# Mutating a minibinder against a bacterial nucleotidyltransferase substrate binding protein-like protein

The surface covered by this binder was a largely helical patch, where leucine, methionine, phenylalanine, isoleucine and valine side chains lay alongside arginines and acidic residues. It belonged to a bacterial nucleotidyltransferase substrate binding protein-like protein, and the sequence used may represent a single domain.

Target sequence: MPDSDLVRDILEQMLKATYTIQRRFASIQAPADFLASDEGIDRLDAICMQLIAVGESVKNLDKITGGALLSRYPDIEWRRLMGMRDFLSHHYFDLNEQIVYSVCAKHIPQLQQEIARMLKDLAADSGA

Starting minibinder, 63 residues: MLSDKELVERARRHAENGELDEAIDIIEELLFGVDLKPYFERNPDKAPEIVEKVIEFFEEIFQ

Predicted starting complex, target first:
């Protein structure tokens, strides 16, 4: 059995990252807003780092659980998060504001909701 | 409905056939519905390179 304390700790860090992302995204209404000021650029860089960390955590959870955890939550495109992490971390192109905007606007609320449900389910499975 | 592995394979075939717009449509979906048109309008020469890199990253994930 995977270490449930370790799995829970990773999920909690991912959940915290989604709240941090939402706070830093709150004033952004279009991808170009990230580039309009030094503050916008700082927000973009910070969110990008958080998204890379989330993608790495997805890889770690999948490895630790042998694929058994994430397969239970198919509403999230977990492997697309891994591919996004690879693209963002390699810094090949000046594209990050487009990708980050799309993820933040369209997908972070659902990811946050599902991580919260995973944590609730994990507590129920352990008899907590 | 196509699995993500099938989407990546289709994107590879489009790229190999020089069907760049079709490959772009697929990588936009794989990258969470990003709209790449504004970027490629500013950077028309970058599309083949970006398409190739995105396909490579996802091929490695779905191997």

All structures and binding changes here came from a computer model's assessment of each variant, and none was measured.

At the start, the binder's Asp4 and Glu29 formed salt bridges with target Arg80. A binder loop set Phe32 and Val34 against the target helices, while the binder's fourth helix ran from target Phe93 to Arg79. Each step made a mutation in the reference, meaning the best design up to that point, and was judged against it.

## Step 1: Glutamine in place of Phe62

Taken on its own, glutamine in place of the binder's Phe62 appeared neutral for predicted binding, and the reference stayed as it was. The phenylalanine, near the end of the fourth helix, had rested against target Arg79, whereas glutamine found no lasting partner. Farther up the helix, binder Val54 traded target Phe87 for Phe93, and binder Phe58 picked up Phe87. The ring's contact with the arginine seemed dispensable in this design.

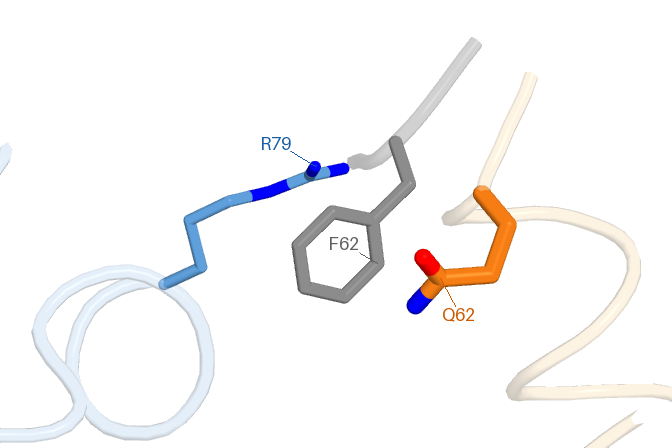
Glutamine in place of binder Phe62 near target Arg79, with the old side chain gray, the new one orange and the target blue. Only one of the repeated predictions is pictured each time, with dashes for its possible hydrogen bonds; the text goes by what most predictions agree on, which may be fewer bonds.

## Step 2: Leucine in place of Asp4

As I read the prediction, leucine in place of the binder's Asp4 was a non-event for binding, and it was not kept. In the first helix, the aspartate had paired with target Arg80 but also sat near the like charge of target Glu77. Leucine lay against both residues and target Arg79. Giving up an attraction while removing a repulsion and adding nonpolar contact may have been an even trade.

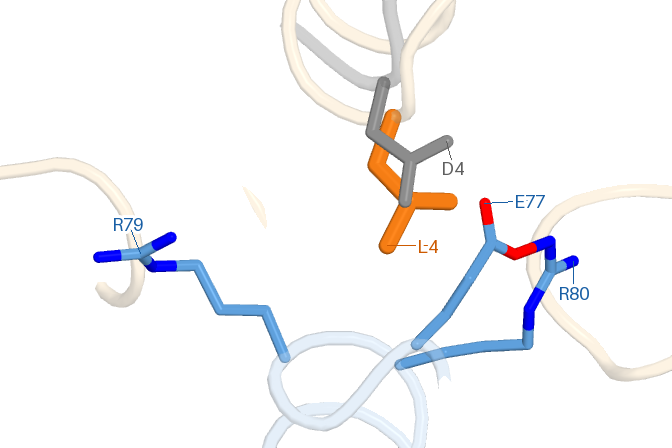
Leucine in place of binder Asp4, with target Glu77, Arg79 and Arg80.

## Step 3: Tyrosine in place of Val34

Owing to tyrosine in place of the binder's Val34, the modelled complex weakened, so valine stayed. This loop residue had nestled against target Gln98 and Ile99, with its backbone hydrogen-bonded to target Ser102. The tyrosine variant could not be placed reliably on the target. A large ring may not have fitted the space, although there were no dependable new contacts to confirm this.

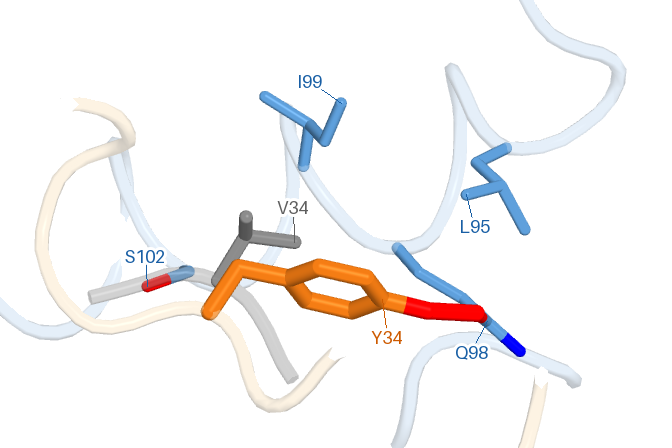
Tyrosine in place of binder Val34, with target Leu95, Gln98, Ile99 and Ser102.

## Step 4: Lysine in place of Phe32

Taken alone, the variant with lysine in place of the binder's Phe32 was predicted to bind less tightly than the reference, and it was dropped. The phenylalanine had reached from the loop in among target Arg80, Leu81, Met84, Val103 and His107. With lysine, the binder's position became uncertain. A positive charge was probably ill suited to a largely nonpolar pocket bordered by an arginine.

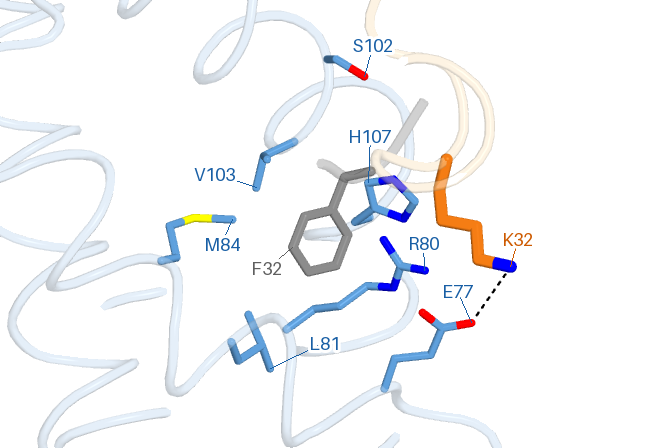
Lysine in place of binder Phe32, with target Arg80, Leu81, Met84, Val103 and His107.

## Step 5: Proline in place of Asp35

By itself, proline in place of the binder's Asp35 appeared to favor predicted binding strongly, and this variant became the reference. The aspartate had only grazed target Gln98, while proline settled against it. Binder Leu31 also gained contact with target Ile99, although the backbone of binder Phe32 lost its hydrogen bond to target His107. Proline restricts the backbone, so it may have held the loop in a useful shape as well as adding contact surface.

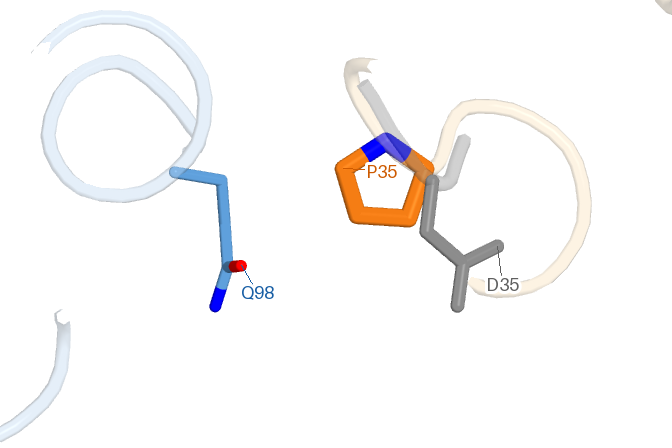
Proline in place of binder Asp35 beside target Gln98, with the old binder superimposed on the new.

## Step 6: Tryptophan in place of Phe32

The way I saw it, tryptophan in place of the binder's Phe32 was a loss for predicted binding, and it was not adopted. The larger ring touched the same pocket residues, but its backbone hydrogen bond moved from target Ser102 to His107. The binder sat differently, gaining a salt bridge from its Asp4 to target Arg79 while Pro35 left target Gln98 and Phe58 left target Arg80. Making room for the ring seemed to cost more than the new contacts returned.

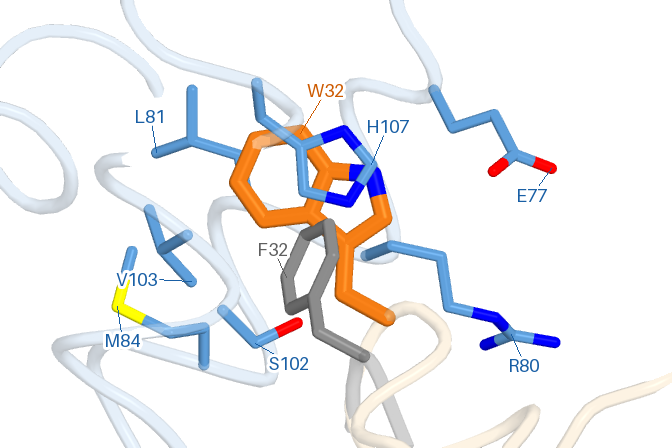
Tryptophan in place of binder Phe32, with target Leu81, Met84, Ser102, Val103 and His107.

## Step 7: Tyrosine in place of Phe62

With tyrosine in place of the binder's Phe62, the modelled complex held about as well as before, and the reference was unchanged. Tyrosine leaned on target Arg79 just as phenylalanine had. Either ring can lie along an arginine side chain, and the added hydroxyl brought no evident benefit.

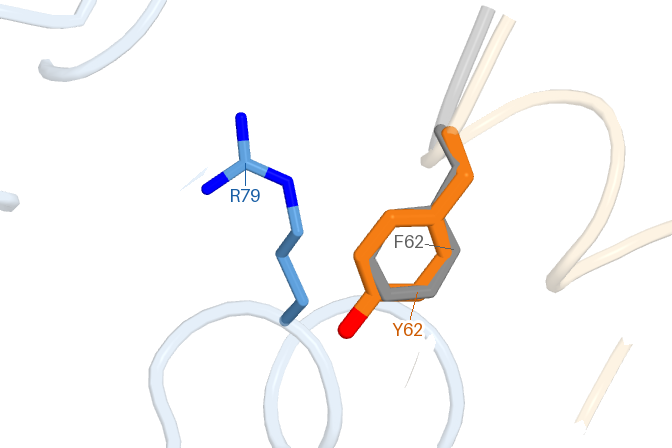
Tyrosine in place of binder Phe62, with target Arg79.

## Step 8: Glutamate in place of Asp4

Considered alone, the variant with glutamate in place of the binder's Asp4 was expected to bind far less tightly than the reference, so aspartate remained. Glutamate preserved both the salt bridge to target Arg80 and the unfavorable closeness to target Glu77, but it no longer lay snugly against the arginine. The longer chain may have fitted poorly, though this modest change hardly explained so large a loss.

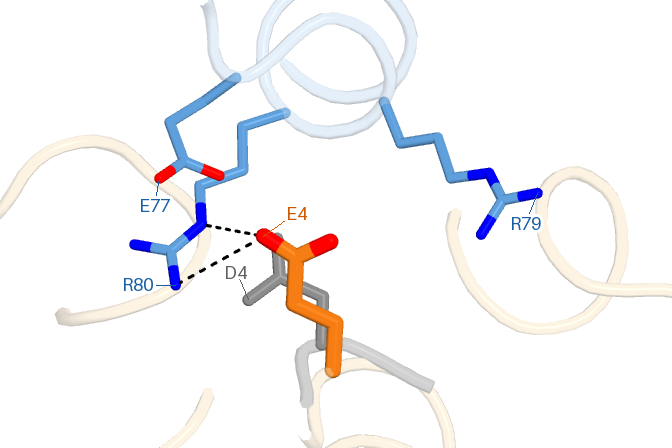
Glutamate in place of binder Asp4, with target Glu77, Arg79 and Arg80.

## Step 9: Serine in place of Met1

Taken on its own, serine in place of the binder's Met1 appeared to favor computed binding, and it joined Pro35 in a new reference. Neither residue made a persistent contact with the target from the tip of the chain. A small polar side chain generally suits an exposed terminus, but the contacts at this position did not explain the gain.

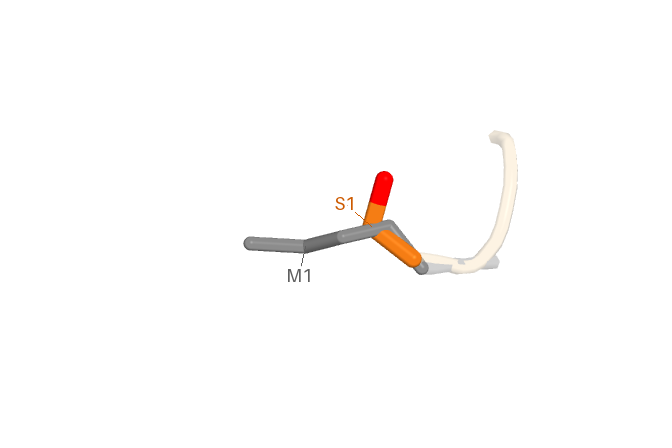
Serine in place of binder Met1, with no target residue near enough to be drawn.

## Step 10: Aspartate in place of Pro35

To my eye, aspartate in place of the binder's Pro35 was a large loss for predicted binding, and proline was retained. Restoring the original residue reduced the contact with target Gln98 to a light touch. The backbone of binder Gly33 gained hydrogen bonds to target Ser102 and Lys106, but the fourth helix lost contact with target Tyr92, Phe87 and His90. This suggested that the loop influenced how the rest of the binder was seated.

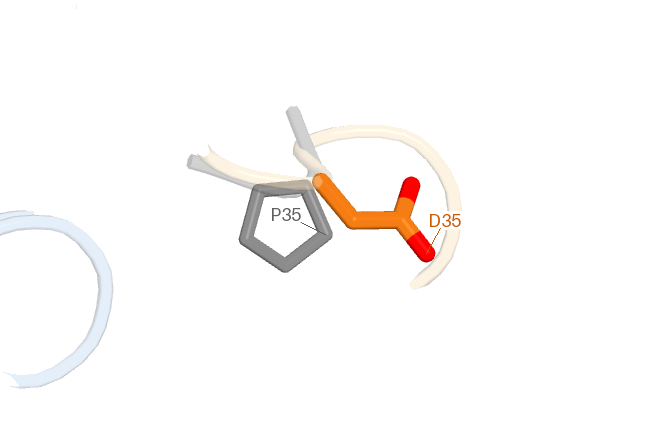
Aspartate in place of binder Pro35, with the old binder overlaid on the new and no target residue close enough to be drawn.

## Step 11: Tryptophan in place of Phe32, alongside Ser1

Owing to tryptophan in place of the binder's Phe32, now tested with Ser1 present, the predicted complex weakened, and phenylalanine stayed. Tryptophan occupied the pocket but lacked the contact with target Ile99 that phenylalanine made in this reference. The backbone hydrogen bond again switched from target Ser102 to His107, and binder Ile50 parted from target Tyr92. Both tryptophan results pointed to a pocket better matched to the smaller ring.

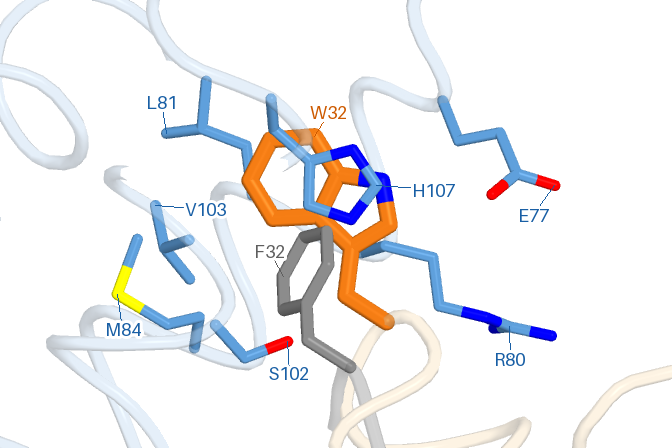
Tryptophan in place of binder Phe32, with target Arg80, Leu81, Met84, Ser102 and His107.

## Step 12: Tyrosine in place of Phe62, alongside Ser1

Taken alone, the variant with tyrosine in place of the binder's Phe62 was computed to bind far less tightly than the reference, and it was discarded. This time tyrosine merely brushed target Arg79 and Arg80, where phenylalanine had rested on Arg79. Binder Phe58 also came away from target Arg80 and Gly83, and binder Ile50 from target Tyr92. The same mutation had been neutral in step 7, so tolerance in one design did not guarantee it in a close relative.

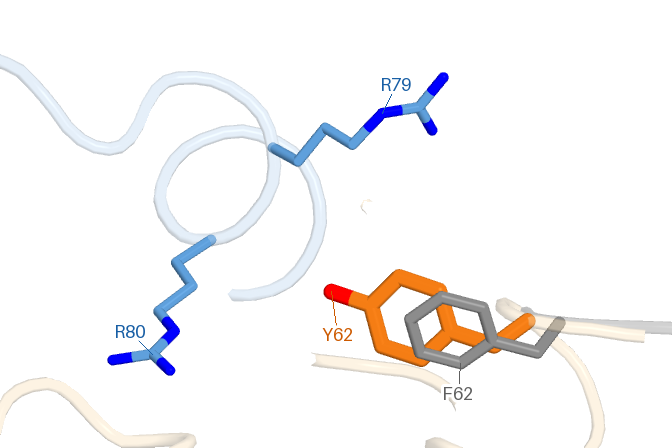
Tyrosine in place of binder Phe62 near target Arg79 and Arg80, with the old binder superimposed on the new.

## Step 13: Glutamine in place of Pro35

On its own, glutamine in place of the binder's Pro35 appeared to disfavor predicted binding strongly, and it was not kept. Proline's close contact with target Gln98 gave way to glancing ones with Gln98 and Lys106. The loop backbone gained hydrogen bonds to target Ser102 and Lys106, while the fourth helix lost contact with target Tyr92, His90 and Arg80. Because neutral glutamine behaved much like aspartate, proline's advantage probably came from its ring more than from removing a charge.

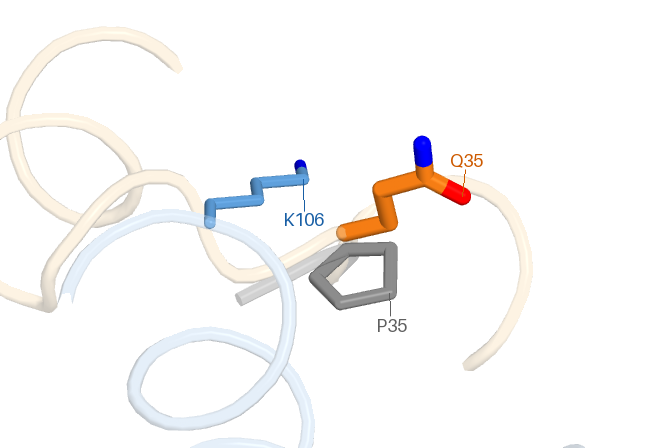
Glutamine in place of binder Pro35 near target Lys106, with the old binder overlaid on the new.

## Step 14: Methionine in place of Phe32

As I saw it, methionine in place of the binder's Phe32 was a heavy loss for modelled binding, and the reference stood. Methionine still reached target Arg80, Leu81, Met84 and His107, but missed Ile99 and Val103. Its backbone bonded to target His107 instead of Ser102. Nonpolar character alone seemed insufficient, since the flexible chain did not span the pocket as the flat ring had.

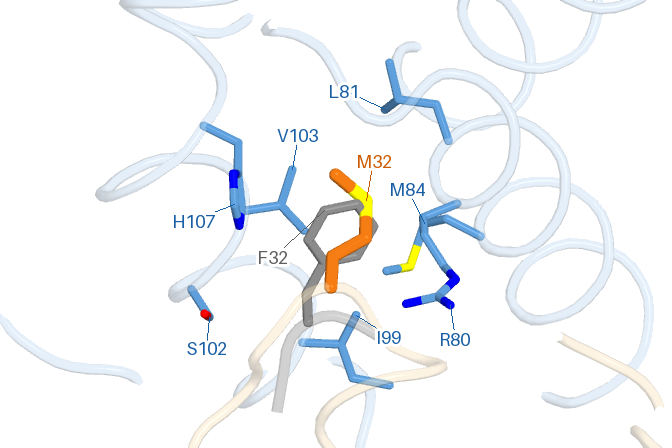
Methionine in place of binder Phe32, with target Leu81, Met84, Ile99, Val103 and His107.

## Step 15: Tryptophan in place of Asp4

With tryptophan in place of the binder's Asp4, the computed complex weakened greatly, so aspartate was kept. Tryptophan replaced the repulsion from target Glu77 with a hydrogen bond and lay against both Glu77 and Arg80. However, target Arg80 lost its salt bridges to binder positions 4 and 29. The bulky ring may have disturbed charge pairing that leucine had left partly intact.

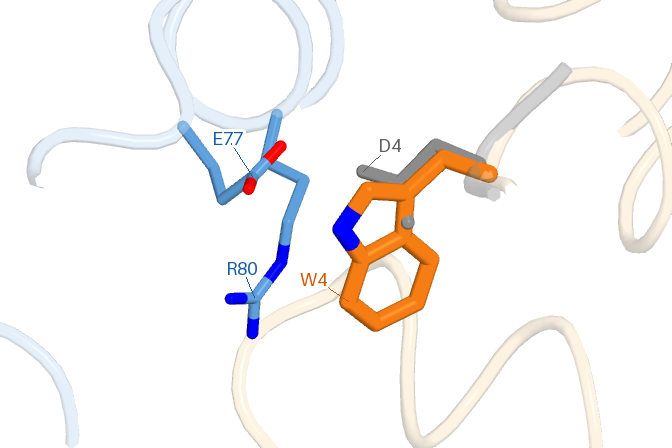
Tryptophan in place of binder Asp4, with target Glu77 and Arg80.

## Step 16: Phenylalanine in place of Leu30

Judged alone, the variant with phenylalanine in place of the binder's Leu30 was predicted to bind far less tightly than the reference, and it was set aside. The leucine, in the second helix, had only skimmed target Arg80. Phenylalanine pressed against that arginine, while binder Asp4 lost its close fit there. The ring may have crowded an already well-surrounded side chain, though the size of the loss was not obvious from the contacts.

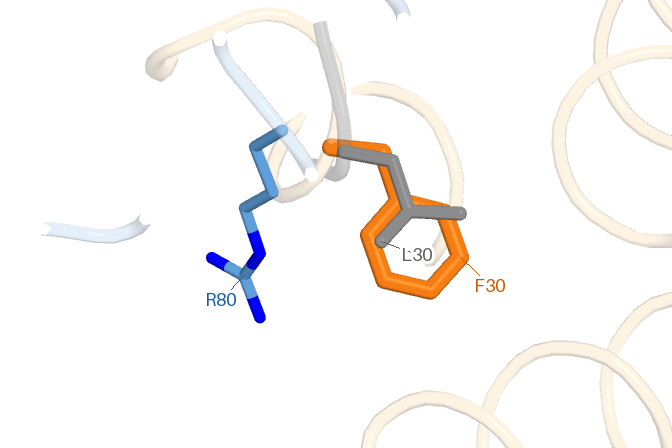
Phenylalanine in place of binder Leu30, with target Arg80.

## Step 17: Tryptophan in place of Leu31

Taken by itself, tryptophan in place of the binder's Leu31 appeared to disfavor predicted binding sharply, and leucine stayed. From the loop, leucine had touched target Phe87 and Ile99, a good nonpolar match. No trustworthy bound arrangement emerged for tryptophan, so excess bulk remained a plausible but unconfirmed cause.

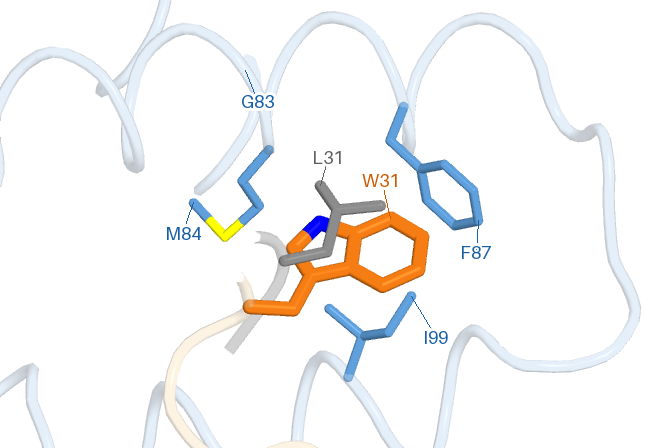
Tryptophan in place of binder Leu31, with target Gly83, Met84, Phe87 and Ile99.

## Step 18: Glutamine in place of Phe58

In my reading, glutamine in place of the binder's Phe58 was a large loss for predicted binding, and it was rejected. This fourth-helix ring had covered target Arg80 and Gly83, whereas glutamine scarcely reached the glycine. Binder Val54 also left target Phe87, and new contacts with target Phe93 and Arg79 did not compensate. Glycine leaves a shallow hollow on a helix, which a broad ring probably filled better than a polar chain.

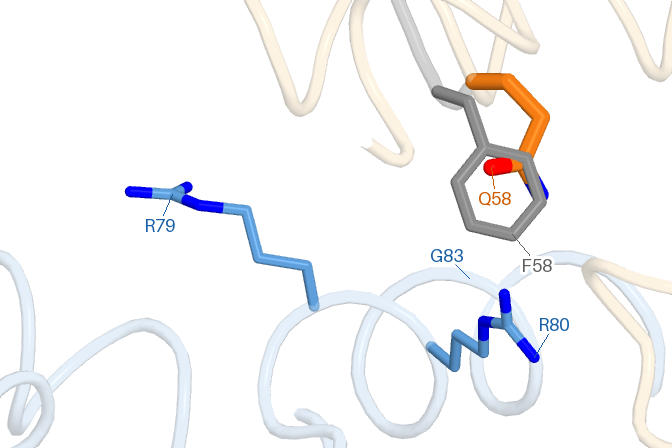
Glutamine in place of binder Phe58, with target Arg79, Arg80 and Gly83.

## The resulting design and what the target wanted

The best design carried serine in place of Met1 and proline in place of Asp35, and its predicted binding was far better than that of the start, with a confidently modelled interface.

Final sequence: SLSDKELVERARRHAENGELDEAIDIIEELLFGVPLKPYFERNPDKAPEIVEKVIEFFEEIFQ

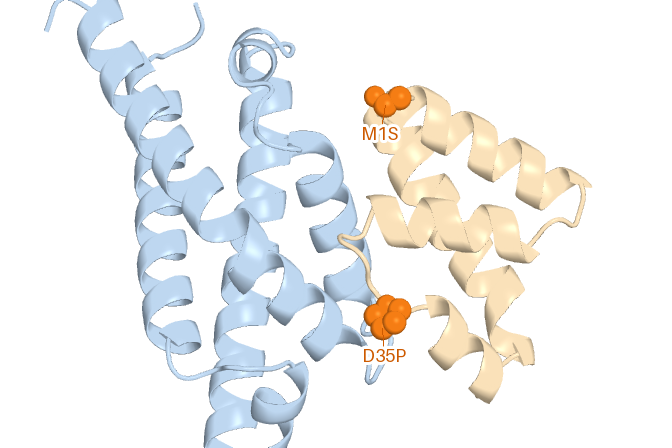
The whole final complex, with the target pale blue, the binder pale orange and the side chains of binder Ser1 and Pro35 as orange spheres.

The predictions favored a closely fitted binder loop. Phenylalanine at position 32 suited the pocket around target Leu81, Met84 and Val103 better than lysine, methionine or tryptophan did. Proline at 35, against target Gln98, gave the largest gain, and the aliphatic Leu31 and Val34 were preferred to the large aromatics tried there. Away from the interface, serine was favored over methionine at position 1 for unclear reasons.

Around target Arg80, the favored design kept the binder's acidic Asp4 and Glu29, with the ring of Phe58 extending over target Gly83. Leucine was tolerated at position 4 in the starting design, and phenylalanine was the safest choice at 62, beside target Arg79. Binder Tyr39, Ile50, Val54, Phe57 and Ile61 completed the interface but, like Glu29, were never varied. The predictions argued against longer or bulkier side chains at positions 4, 30, 31 and 34, and against polar replacements for Phe32, Pro35 or Phe58.